The target is an MmcQ/YjbR family DNA-binding protein from Streptomyces.

Target sequence: MSASGDRLQDTARRAALALPDVSHGYPFTPGLDVYKVAGKVFLIVTDDPDEQIITVKCEPEHARAHVRGYASITPGRYLDKRHWISLGPGPGITERLITDAVEDSYDLVAERLPRPAPRVRRARRRRVVPEPPADPRRLRQGQ

Starting nanobody, numbered sequentially along the chain: EVQLVESGGGVVQPGGSLRLSCVASRIIVEYEFMAWYRQTPGNQRDWLATIDVDGNTNYADSVKGRFTVSRDNAKNTVYLQMNSLRPEDTALYYCRDFVDGYWGQGTLVTVSS

Nothing here was measured in a lab: every structure and every effect on binding is a model's prediction.

Q: How does D52W change affinity for the target?

A: It is predicted to lower it. The binder's D52, in CDR2, rests against Y78 in a target loop. With tryptophan there, the model finds no convincing way to dock the nanobody. The large ring may not fit, though without a reliable structure that is a guess.

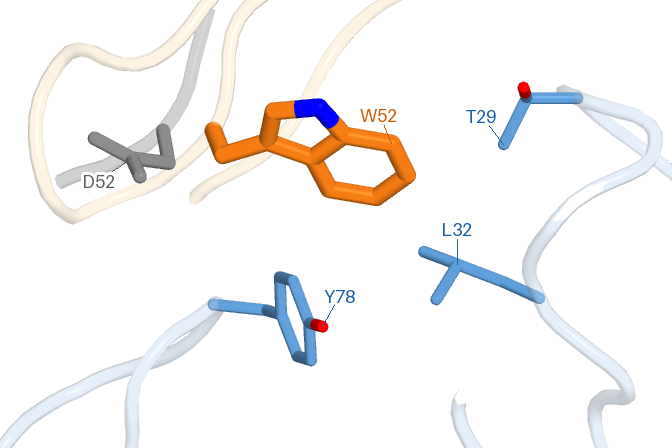
D52W near target T29, L32 and Y78, with the old side chain in gray, the new one in orange and the target's residues in blue. In every panel, a dashed line is a polar contact in that particular model; the text goes by what most predictions agree on, which may be fewer bonds.

Q: Does D52A leave binding unchanged?

A: No, predicted binding goes down. Alanine is smaller than the aspartate that meets target Y78, yet the docking is again uncertain. Excess bulk therefore cannot explain both results.

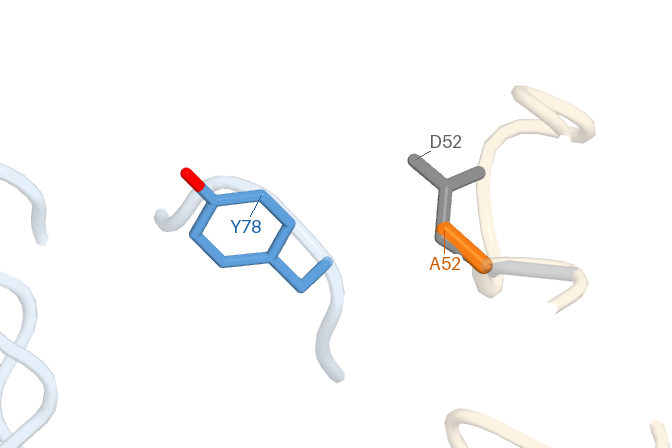
D52A beside target Y78, with the variant laid onto the earlier design's pose.

Q: Does D52G compromise binding relative to the working design?

A: Yes, according to the model. Glycine leaves no side chain to meet target Y78, and no dependable pose emerges. Together, these results suggest that aspartate's compact polar group matters, perhaps by holding CDR2 in shape. The starting sequence remains the working design.

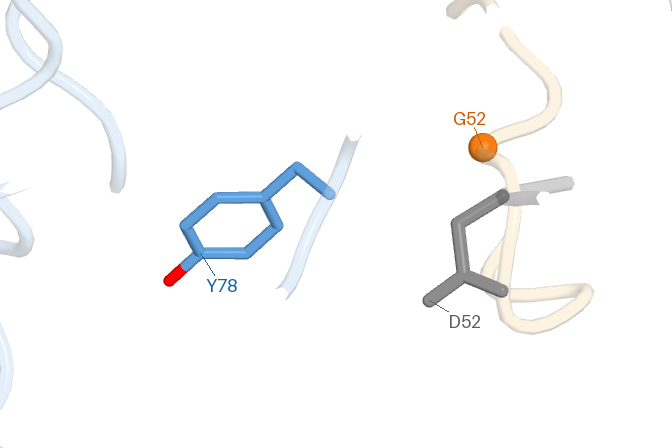
D52G beside target Y78.

Q: Is V99A a favourable change for binding the target?

A: Yes, it is predicted to be favourable. The binder's V99, in CDR3, makes a backbone-to-backbone hydrogen bond with target V41 and leans on target L79 and W84. Alanine holds no lasting contact, and the nanobody shifts. Its Y37 loses a hydrogen bond to the backbone of target P27, its W47 leaves target F28, and its R96 moves away from target K36.

Separating those last two positive charges could help, but the contacts, mostly losses, do not really explain the gain. V99A joins the working design.

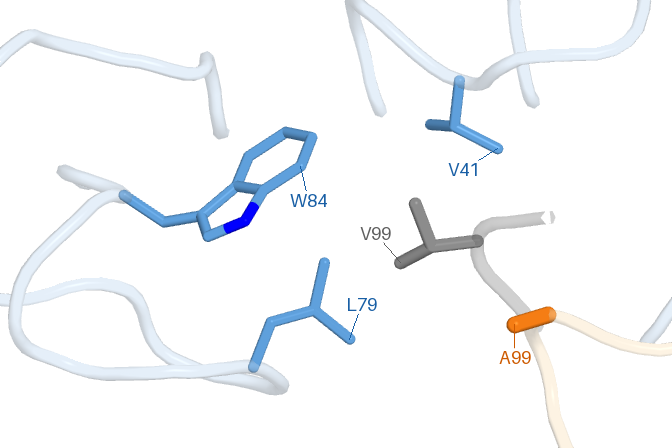
V99A with target V41, L79 and W84.

Q: How does G101D change affinity for the target?

A: It probably lowers it, the model says. The binder's G101, in CDR3, has no stable contact, whereas aspartate reaches target G39 and the pose moves. Binder A99 gains the backbone bond to target V41, and binder W47 trades target P30 for F28.

However, binder Y37 loses a hydrogen bond to the target's F28 backbone, binder F98 leaves target L79, and binder R96 is back near target K36. The rearrangement seems to cost more than it brings, and glycine stays.

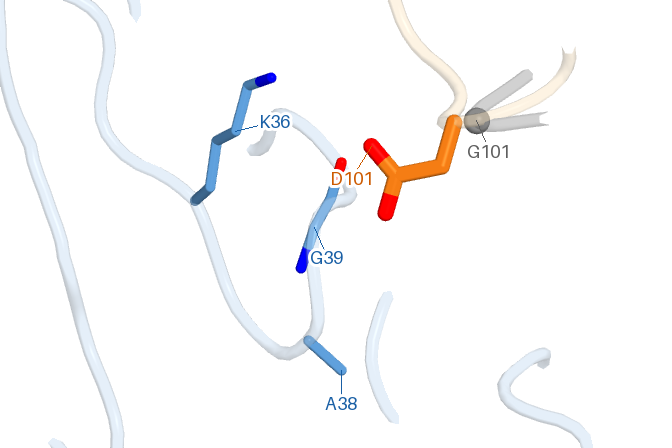
G101D with target K36, A38 and G39, with the old binder laid onto the new pose.

Q: Does Y31D+V53A leave binding unchanged?

A: No, predicted binding goes up by a large margin. In the binder's CDR1, Y31 has no settled partner, while D31 lies against target D80 and forms a backbone-to-backbone hydrogen bond with it, despite their like charges. In CDR2, V53 touches target Y78 and L79, whereas A53 keeps the L79 contact and bonds backbone to backbone with Y78.

As the pose shifts, binder D54 also bonds to the target's Y78 backbone. Binder A35 and Y37 lose their hold on target F28, binder W47 moves from P30 onto it, and binder R96 approaches target K36. Smaller side chains may let the backbones meet along this target loop, though neither substitution can be credited alone. Both are carried forward.

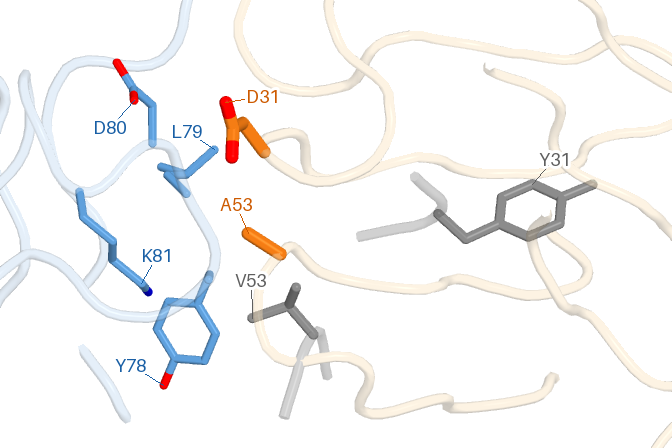
Y31D+V53A with target Y78, L79, D80 and K81.

Q: Does G101D compromise binding relative to the working design as it now stands?

A: No, here it is a predicted improvement. The binder's G101 only grazes target G39, and aspartate makes fuller contact, this time without moving the nanobody. The pose reached with Y31D+V53A apparently has room for it, so a substitution's value can depend on its background. G101D is kept.

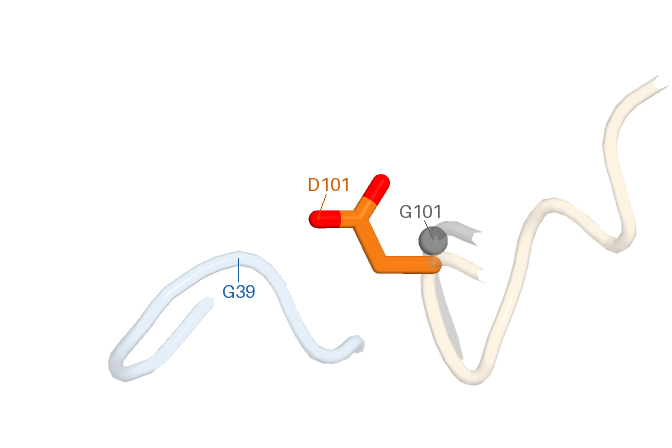
G101D beside target G39.

Q: Is E32I a favourable change for binding the target?

A: It is predicted to be roughly neutral. The binder's E32, in CDR1, just brushes target Y78, and isoleucine finds no regular partner, so its hydrophobic surface has little to offer. Binder W47 and N58 pick up contacts with target T29, to no clear benefit. The working design keeps E32.

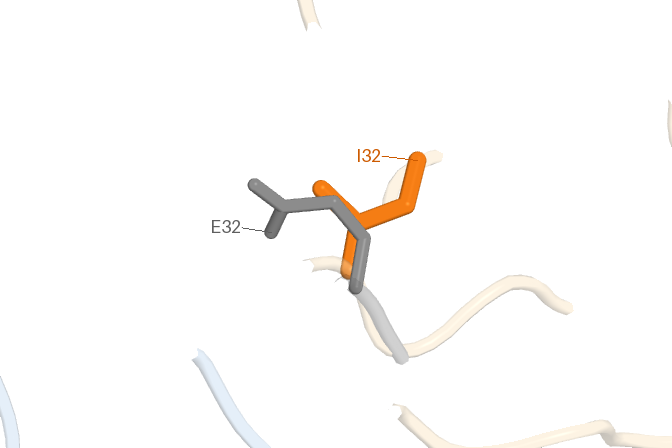
E32I, with no target residue close enough to be drawn.

Q: How does T50F+N58L+R96H change affinity for the target?

A: It is expected to raise it. In the binder's CDR2, F50 meets target F28 as T50 did, but with an aromatic ring. L58 settles against target T29, which N58 hardly reached. In CDR3, H96 makes no persistent contact, ending the proximity of R96 to the positive target K36.

Binder F98 gains target I44 while giving up P27 and K36, and binder F33 loses target L32. Better hydrophobic packing and less repulsion are both plausible causes, and this variant cannot separate them. All three substitutions enter the working design.

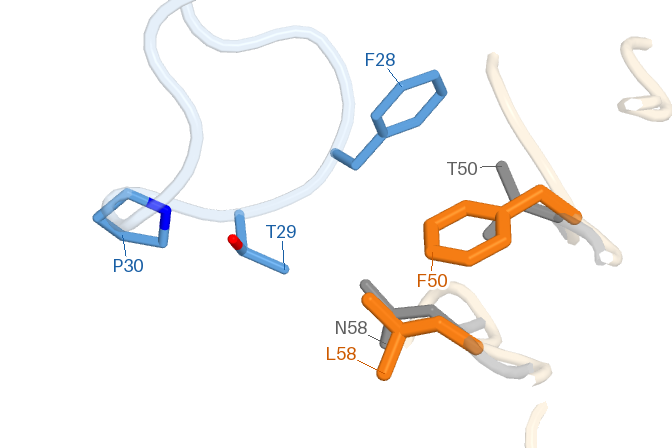
T50F and N58L with target F28, T29 and P30.

Q: Does D54S+D100T leave binding unchanged?

A: No, predicted binding falls sharply. The binder's D54 forms a salt bridge with target K81 and a hydrogen bond to the target's Y78 backbone. Serine offers only hydrogen bonds, to K81 and the backbone of target R77. In CDR3, the backbone of D100 bonds to target K40, which T100 scarcely reaches.

The pose shifts, and binder A99 loses its backbone bond with target V41. Removing two negative charges near target lysines likely hurts, though each one's share is unknown. Both aspartates stay.

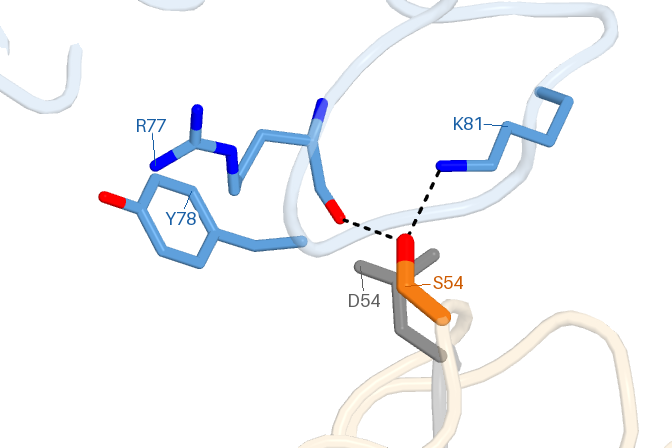
D54S with target R77, Y78 and K81.

Q: Does D52N compromise binding relative to the working design?

A: No, it about matches it in the prediction. Asparagine sits against target Y78 just as the binder's D52 does. It has nearly the same shape without the charge, which suggests that size and polarity are what tryptophan, alanine and glycine failed to reproduce, although those were tried in an earlier background. D52 is retained.

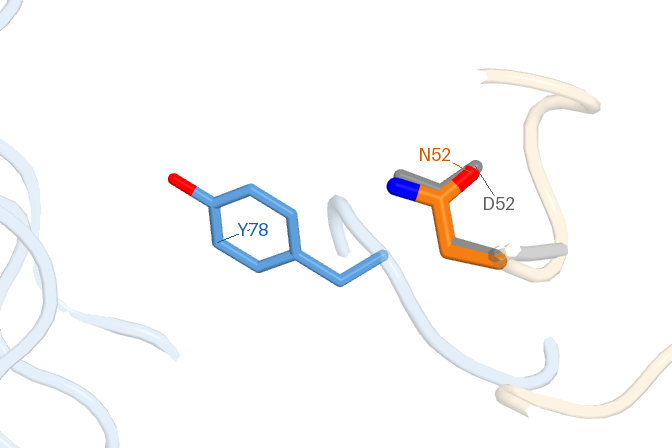
D52N beside target Y78.

Q: Is F33I+F50L+F98W a favourable change for binding the target?

A: No, it is modelled as strongly unfavourable. The binder's F33, in CDR1, spans target F28, Y78 and L79, and isoleucine loses F28. Binder L50 still touches F28, and W98 meets the same target residues as F98: F28, V34, V41 and I44.

The pose shifts, and added contacts from binder D31 to target D80 and binder A99 to target V41 do not compensate. Losing two rings around F28 or enlarging the third may spoil the fit, but the small change in contacts hardly accounts for so large a drop. The phenylalanines stay.

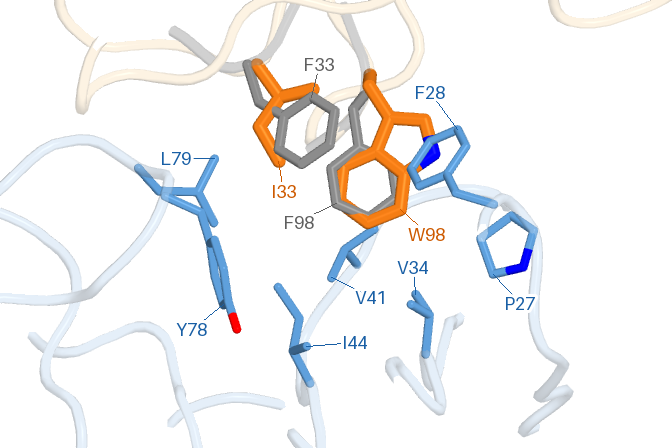
F33I and F98W with target P27, F28, V34, V41, I44, Y78 and L79.

Q: How does D100E change affinity for the target?

A: The model suggests it leaves it about unchanged. Binder E100 keeps the backbone hydrogen bond to target K40, and its longer side chain adds a salt bridge with target K57. Surface salt bridges often earn little, because both charges are already well served by water. D100 stays.

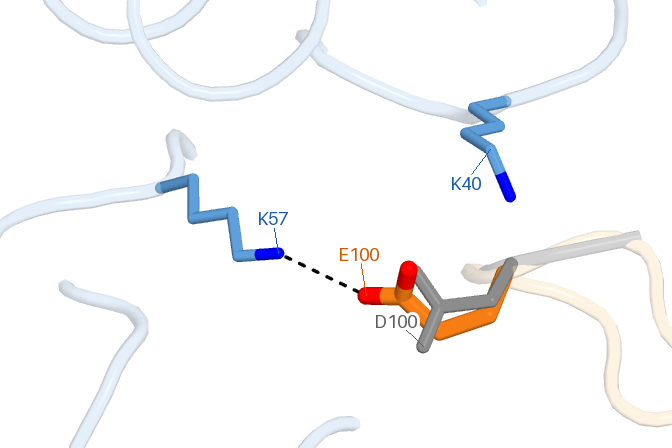
D100E with target K40 and K57.

Q: Does F98Y+D100F+Y102R leave binding unchanged?

A: No, predicted binding drops steeply. In the working design's CDR3, F98 covers the target's hydrophobic patch, D100 bonds through its backbone to target K40, and Y102 skims that same lysine. The variant has no trustworthy pose, so its contacts cannot be read. Removing an acid and adding an arginine near K40 could be repulsive, but no single substitution can be blamed. None is kept.

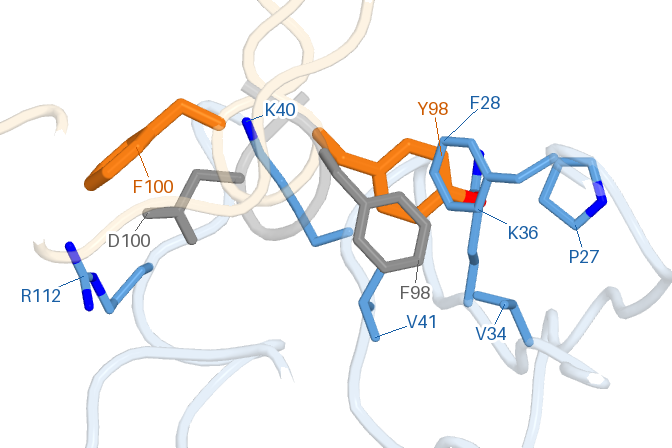
F98Y and D100F with target P27, F28, V34, K36, K40, V41 and R112.

Q: Does F33W+F50Y+F98Y compromise binding relative to the working design?

A: No, it is computed to be about level. Binder W33 keeps target F28, Y78 and L79 and adds L32 and I44, while binder Y50 stays on F28. Binder Y98 holds target F28, V34 and V41, trading I44 for P27 and K36.

All three positions remain aromatic, which may be why the set is tolerated, but the extra contacts bring no clear gain. Tyrosine at 98 is evidently acceptable in this company. The working design is unchanged.

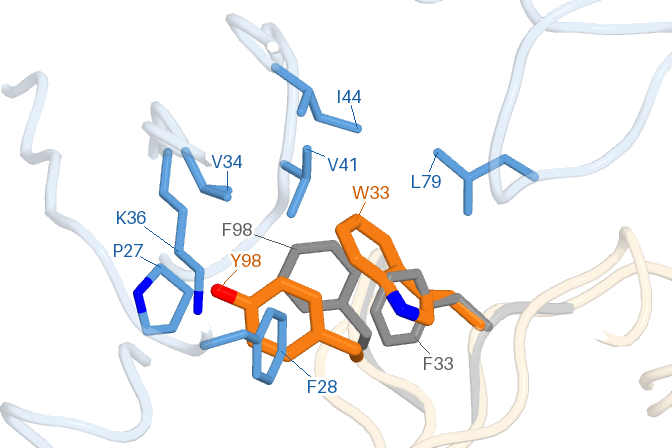
F33W and F98Y with target P27, F28, V34, K36, V41, I44 and L79, with the old binder laid onto the new pose.

The best design overall carries Y31D+T50F+V53A+N58L+R96H+V99A+G101D. It is predicted to bind far better than the starting nanobody, and its interface is modelled with confidence.

Final sequence: EVQLVESGGGVVQPGGSLRLSCVASRIIVEDEFMAWYRQTPGNQRDWLAFIDADGNTLYADSVKGRFTVSRDNAKNTVYLQMNSLRPEDTALYYCHDFADDYWGQGTLVTVSS

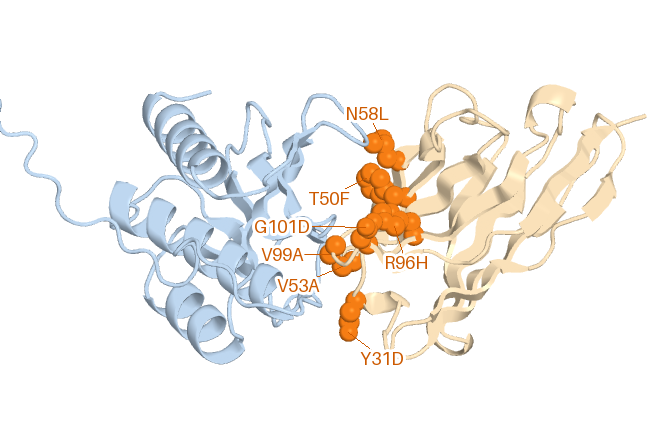
The whole final complex, with the target in pale blue, the binder in pale orange and the side chains that differ from the start as orange spheres.

The predictions favour a binder that surrounds target F28 with aromatic rings, here at positions 33, 47, 50 and 98. The ring at 33 also reaches target Y78 and L79, the one at 98 covers target V34, V41 and I44, and leucine at 58 rests on target T29.

Around this core they favour small residues that let backbones pair: binder D31 with target D80, A53 with Y78, and A99 with V41. Binder position 52 does best with aspartate or asparagine. Acids suit binder 54, facing target K81, and binder 100, near target K40, while aspartate at 101 helps only in the later pose.

The changes to avoid, by these predictions, are a very large or very small residue at binder 52, removing the acids at 54 and 100 together, and swapping the rings at 33 and 50 for aliphatic side chains while enlarging 98. Positive charge near target K36 and K40 also looks unhelpful, though it was never tested on its own.